Substitutions in a minibinder against the glutamine amidotransferase domain of GMP synthase

The target is the type-1 glutamine amidotransferase domain of Thermotoga maritima GMP synthase, which releases ammonia from glutamine. The site considered is a surface of strands and their connecting loops.

Target sequence: MVLVVDYGSQYSRLITRRIRENEVYSEVVFPDDKVDLSKVDAVILSGGPRSVYEEDAPKLPEWFQEYKGPVLAICYGMQLIVKELGGEVRRGRGEYGRTLVELSRDPIFEGIPEKVHVWMSHGDEVVRLPEGFHPIAVSETGVIAAATDGKRFWLLQFHPEVHHTEYGDRMISNFLFNVCKLEKN

Starting binder, 66 residues: SAEDAGLSPEQVAEVRRLKRQLRAAGAAAVSRRFAYKVLRSTLINQGLLDDPAEIKRVVDELFVPQ

Predicted complex (target, then binder):
């Protein structure tokens, strides 16, 4: 099962829909929900409207410390992982709407052109990655648009689940089948 | 290299950290243009370095054969 943690994104149901279109089981939970980790093959952290530095901002689930599998983190989810692992997030100029990004090679981008338009909706941006991470996409304004540790975490500042993201469906299938090595159900 | 550019110890450490991060991505997977954008944006956002010639020199070091 692929577990989607909903941080209040208007796109959270699209994430689940895109996973199910790949013939993979997916369920949505809130951060405070109890989870049976024995059934979880991958975790996806959604976007959300908050800033990670707000006092009452949503945090990682308590069970996340025990989870050892692959993670895809989108928008707010990316920023939450970066903050929690010792990186830095800051208010930037913002990117809103269709944005050109340049991709480096990575399993999540297999079969995708080096330059694609993606859907951005963020005011905060990652300015320093945690130790062990490296960037795999950069926007034309210099924002780190994607990063990974090459092991567990794949972080996207843009929304692969929405149709405005070119090859977004391929990025999701690459995560499921190249990164997580899941099988269709 | 970054130590010879007159950077503070904190600036040198951050440049070294960014070099490690980009090397982990692999030289075959990372273009010079991509590396330049990432280094420039990160160093400028942290207030560490905004000299294009120095940023380019750091990028060139990433692509020197070992």

Every structure here, like every rise, fall or tie in binding, is a computational estimate rather than a measurement. Each mutant is made from the best binder so far, called the incumbent, and compared with it.

The first mutant, Q21Y/R33N/F34V, alters helices 1 and 2. The original contacts are unknown because the starting binder cannot be placed reliably on the target. With these substitutions, binding is expected to decrease. The mutant cannot be placed either, so no contact explains the result.

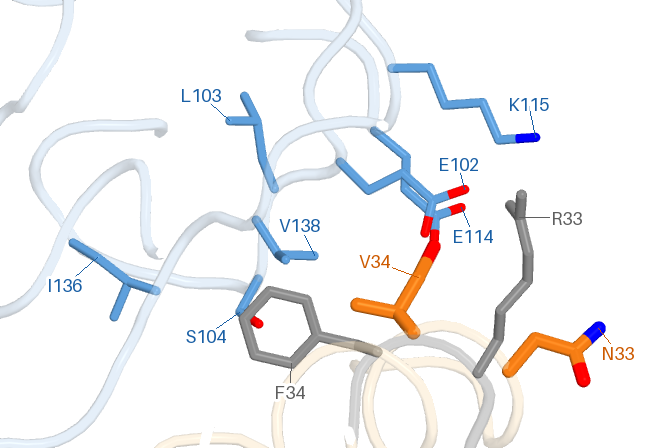
F34V and R33N near target E102, I136 and V138, with old side chains gray, new ones orange and target residues blue. These views use one predicted model apiece and draw its polar contacts as dashes; only those that persist from model to model count as bonds in the text.

A25N/R33Y puts an amide in helix 1 and an aromatic ring in helix 2, again with no known contacts to lose. Its predicted grip is looser than before. Its position is also uncertain, and the starting binder stays.

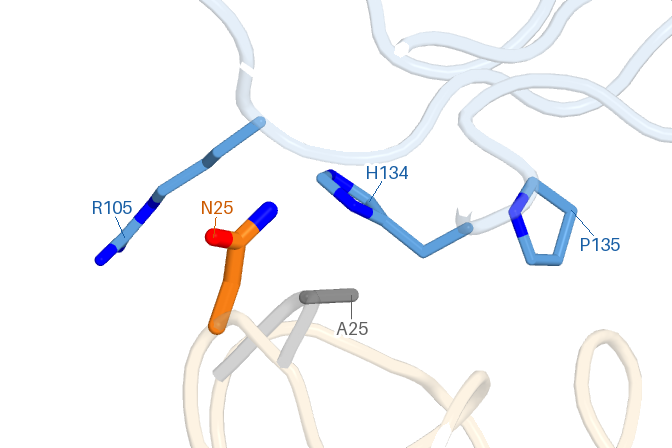
A25N beside target R105, H134 and P135.

S41G removes a helix 2 side chain whose partners are likewise undefined. This substitution strengthens the modelled interaction and is carried forward. The binder now has a credible position, with G41 grazing target G142. Glycine may allow a close approach to this loop that serine obstructs.

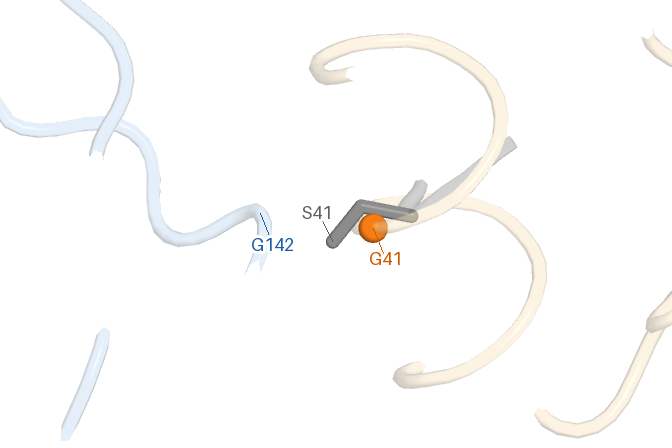
S41G opposite target G142.

T42Q lengthens a helix 2 residue that brushes target V127, G142 and I144. Binding is expected to stay about level, so the incumbent remains. Glutamine hydrogen-bonds to the G142 backbone and rests against I144, while binder Q21 and A29 gain contacts with target L129 and S104. Extra contacts need not bring a net gain.

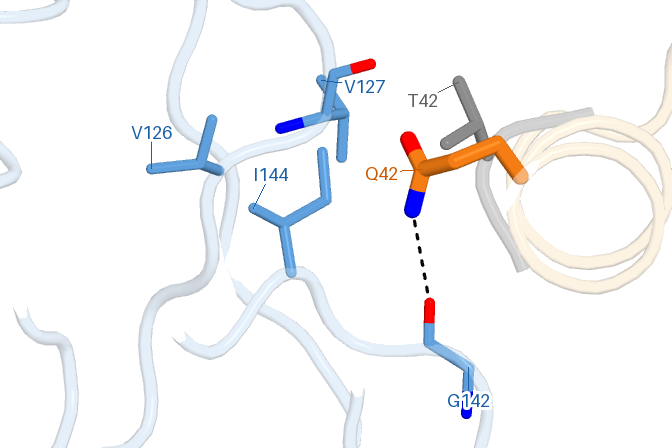
T42Q among target V126, V127, G142 and I144.

Q46D replaces a helix 2 glutamine that hydrogen-bonds to the backbone of target V127. The computed grip loosens, and the binder's placement becomes uncertain. Aspartate is charged and lacks the amide's hydrogen-bond donor, which may make it a poor partner for this backbone.

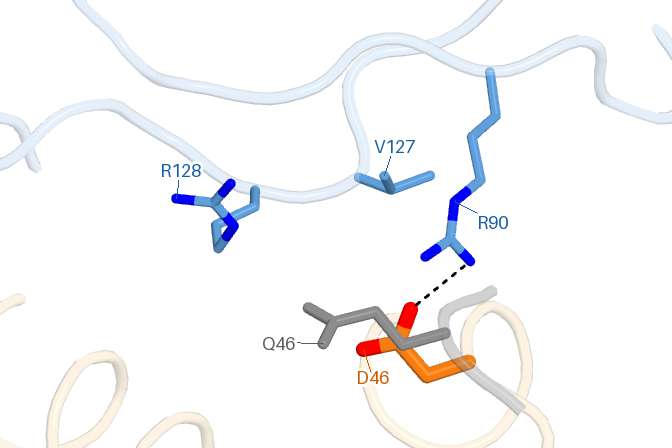
Q46D near target R90, V127 and R128.

R33D/Q46I changes that same glutamine along with R33, which forms a salt bridge with target E102 but lies near the positive K115. The pair leaves the predicted interaction about where it was and is not kept. D33 faces the like charge of E102, and I46 only skims target R90. Relief from repulsion by K115 may offset some of what is lost.

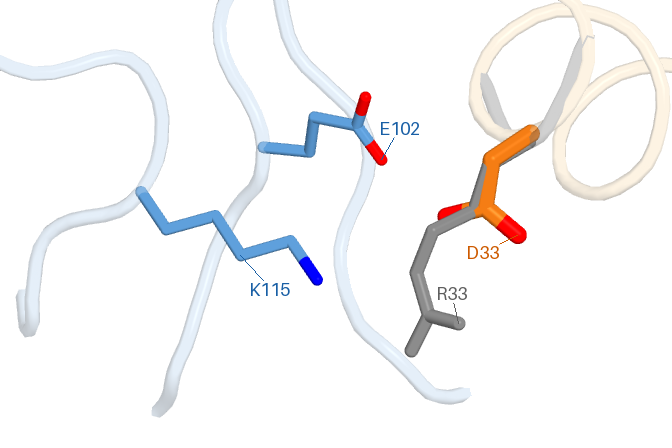
R33D with target E102 and K115.

In A24R/R32E/K37R, the outgoing A24 of helix 1 brushes target H134, R32 has no lasting partner, and K37 pairs with target E102 while lying against V138. Binding is expected to fall below the incumbent's. No reliable complex emerges, and the loss cannot be assigned to any one substitution.

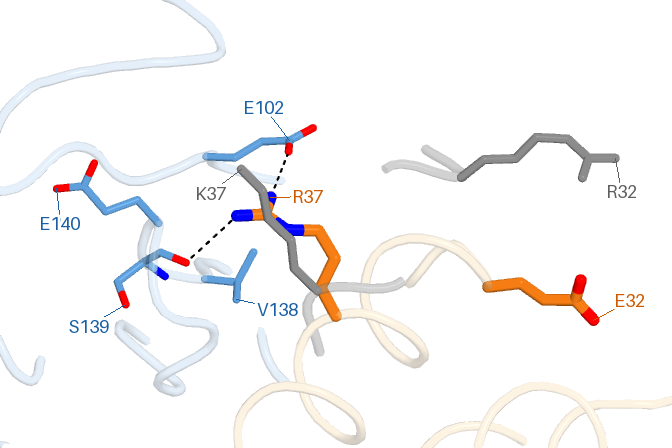
K37R and R32E with target E102, V138 and E140.

T42Q/N45A/Q46N reworks a stretch of helix 2 in which each old residue meets target V127, and N45 also hydrogen-bonds to target E125 and R90. The predicted grip is tighter, and this mutant becomes the incumbent. Q42 bonds to the target's V126 backbone and lies along V127 and I144. A45 gives up E125 but retains its backbone bond to R90 and its contact with V127, while N46 preserves the bond to the V127 backbone. Since T42Q alone is neutral, the gain seems to need one or both of the other changes.

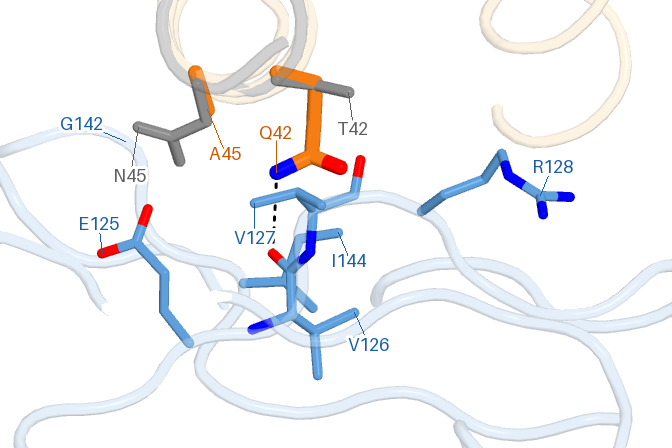
T42Q and N45A beside target E125, V126, V127 and I144.

R17N/Q21N/V38M alters R17, which leans on target R128; Q21, which skims the target around L129 and P135; and V38, which sits against target P135 and V138. These substitutions greatly weaken the modelled interaction, leaving no dependable placement. Methionine may crowd a snug patch, or the shorter asparagines may fail to reach the target.

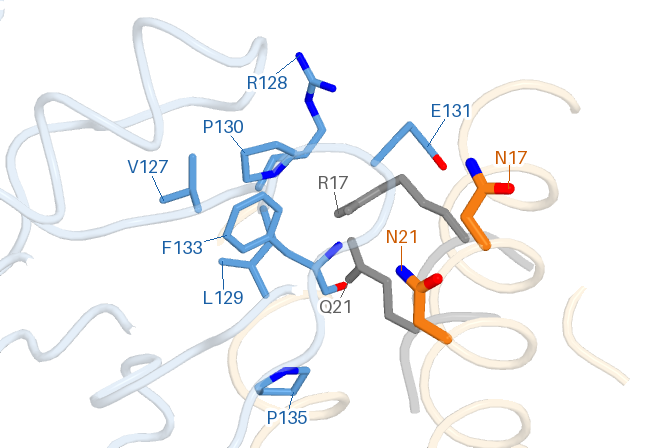
Q21N and R17N, overlaid on the incumbent's pose, near target R128, L129 and P135.

R33N/K37I/V38A trims that same valine and removes the salt bridges from R33 to target E102 and E114 and from K37 to target E102 and E140. Binding is expected to decrease. N33 hydrogen-bonds to E102 and I37 still meets target V138, but A38 hardly reaches it. Lost charge pairing and thinner packing may outweigh the new contacts of binder R17 and L22 with target L129 and P135.

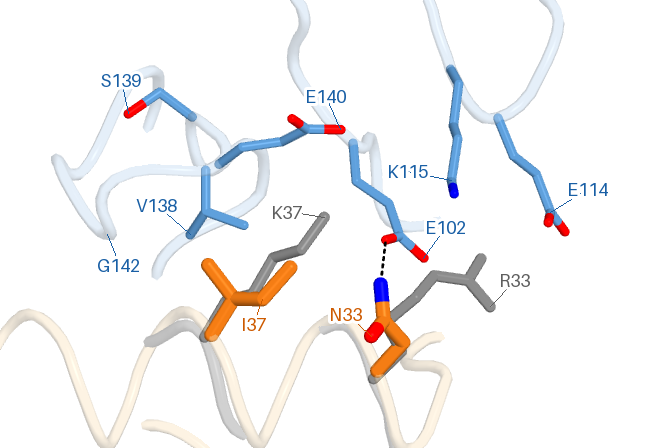
K37I and R33N with target E102, E114, V138 and E140.

Q42N shortens the glutamine that bonds to the target's V126 backbone and covers V127 and I144. The computed grip is looser. Asparagine bonds to the V127 backbone instead and loses the packing, suggesting that glutamine's extra methylene lets it serve both roles.

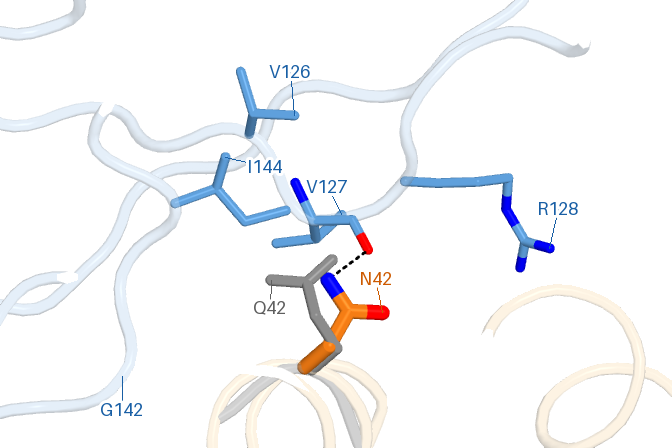
Q42N beside target V126, V127 and I144.

V30I/K37R enlarges a loop valine with no regular partner and replaces the lysine that pairs with target E102 and E140, close to K115. Together they strengthen the predicted interaction, and both are kept. I30 grazes target S104, and R37 lies against target V138 and E140, without the lysine's salt bridges or its proximity to K115. Binder R33 also stops resting on E102. Better surface fit or reduced repulsion could be responsible, but neither substitution is tested alone.

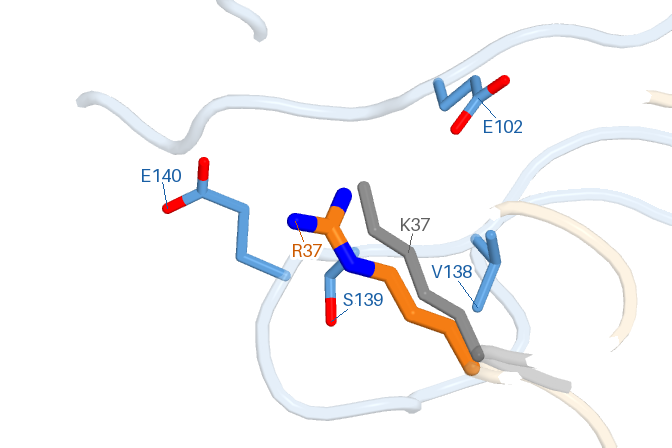
K37R near target E102, V138, S139 and E140.

A29P/R37Q changes that arginine and a loop alanine that rests on target R105 and bonds to it backbone to backbone. Binding is expected to drop. P29 loses its hold on the target, and Q37 keeps V138 but not E140. Proline lacks a backbone NH and glutamine a positive charge, and either could matter. New contacts from binder E14 to target R128 and from binder A28 to R105 apparently do not compensate.

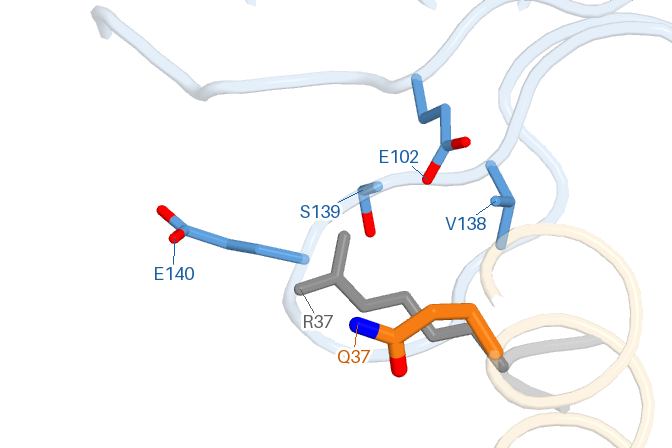
R37Q with target E102, V138 and E140.

F63W enlarges a helix 3 residue that has no persistent contact with the target. The predicted grip is far looser. Tryptophan finds no partner either, and binder A45 loses its backbone bond to target R90. The contacts do not explain so large an effect, though the bigger ring may disturb the binder's own fold.

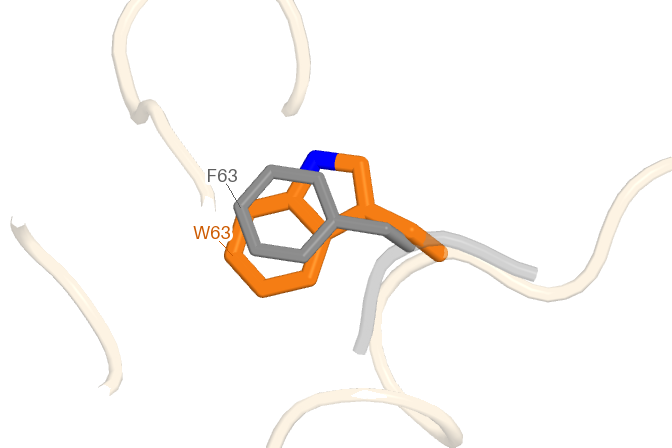
F63W, with no target residue near enough to show.

F34L replaces a helix 2 ring that spans target E102 to S104 and P135 to V138. This single substitution sharply weakens the modelled interaction, and the binder can no longer be placed with confidence. Leucine probably cannot cover the surface that the broad, flat ring does.

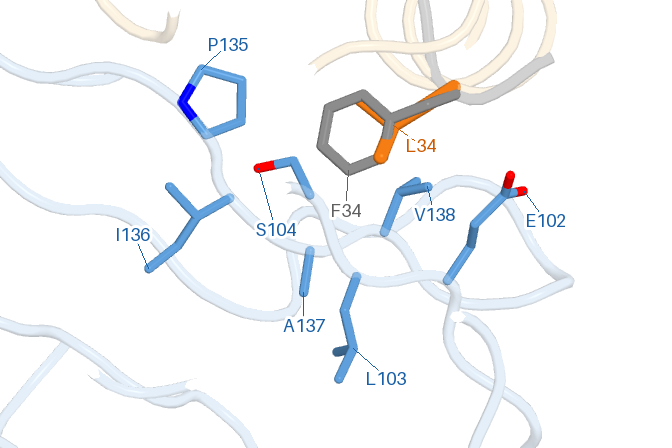
F34L among target E102 to S104 and P135 to V138.

A24R/A25G changes neighbouring helix 1 alanines that touch target H134, A24 lightly and A25 more fully. Binding is expected to increase, and both substitutions are kept. R24 forms a salt bridge with target E131 and lies over G132, while G25 just reaches H134. The charge pair is a plausible cause, although glycine's share is unknown and A24R also appears in an earlier rejected mutant.

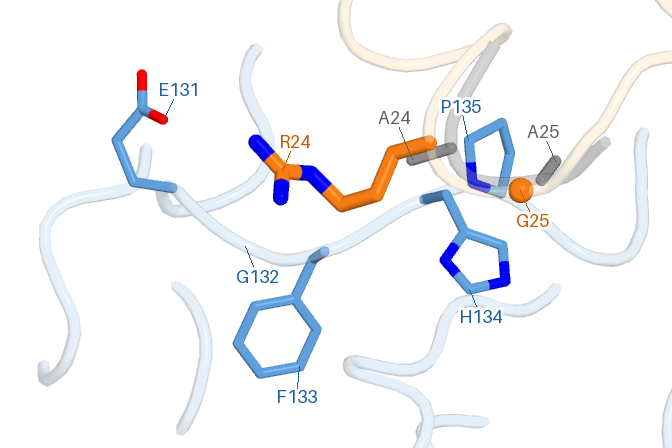
A24R and A25G beside target E131, G132 and H134.

The best design overall is A24R/A25G/V30I/K37R/S41G/T42Q/N45A/Q46N, which has a confidently modelled interface and is predicted to bind far better than the start.

Final binder: SAEDAGLSPEQVAEVRRLKRQLRRGGAAAISRRFAYRVLRGQLIANGLLDDPAEIKRVVDELFVPQ

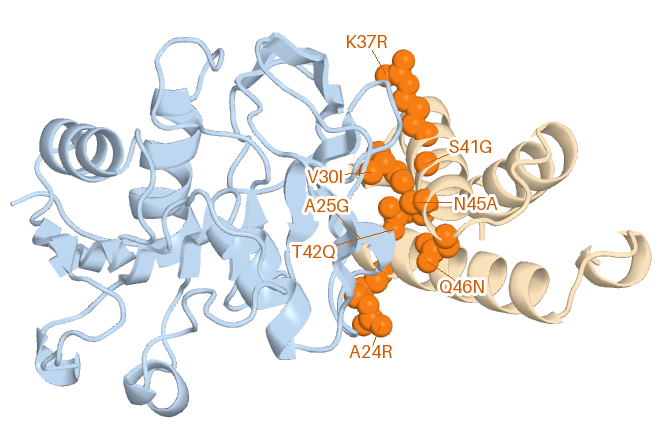
The final complex, with the target pale blue, the binder pale orange and side chains that differ from the start as orange spheres.

Against this target, the predictions favor an interface carried by the binder's helix 2. Its centre is aromatic F34, with a compact valine at 38, over the target's nonpolar stretch from P135 to V138. Further along, they favor glycine at 41 opposite target G142 and glutamine at 42, long enough to combine a backbone hydrogen bond with packing. Support comes only from combinations for alanine at 45 and a neutral amide at 46 by target V127, isoleucine at 30 with arginine at 37, and glycine at 25 with an arginine at 24 that reaches target E131.

The predictions disfavor leucine at 34, asparagine at 42, aspartate at 46 and, although it lies away from the interface, tryptophan at 63. More tentatively, they argue against resizing the valine at 38 or placing proline at 29, where the binder's backbone pairs with that of target R105.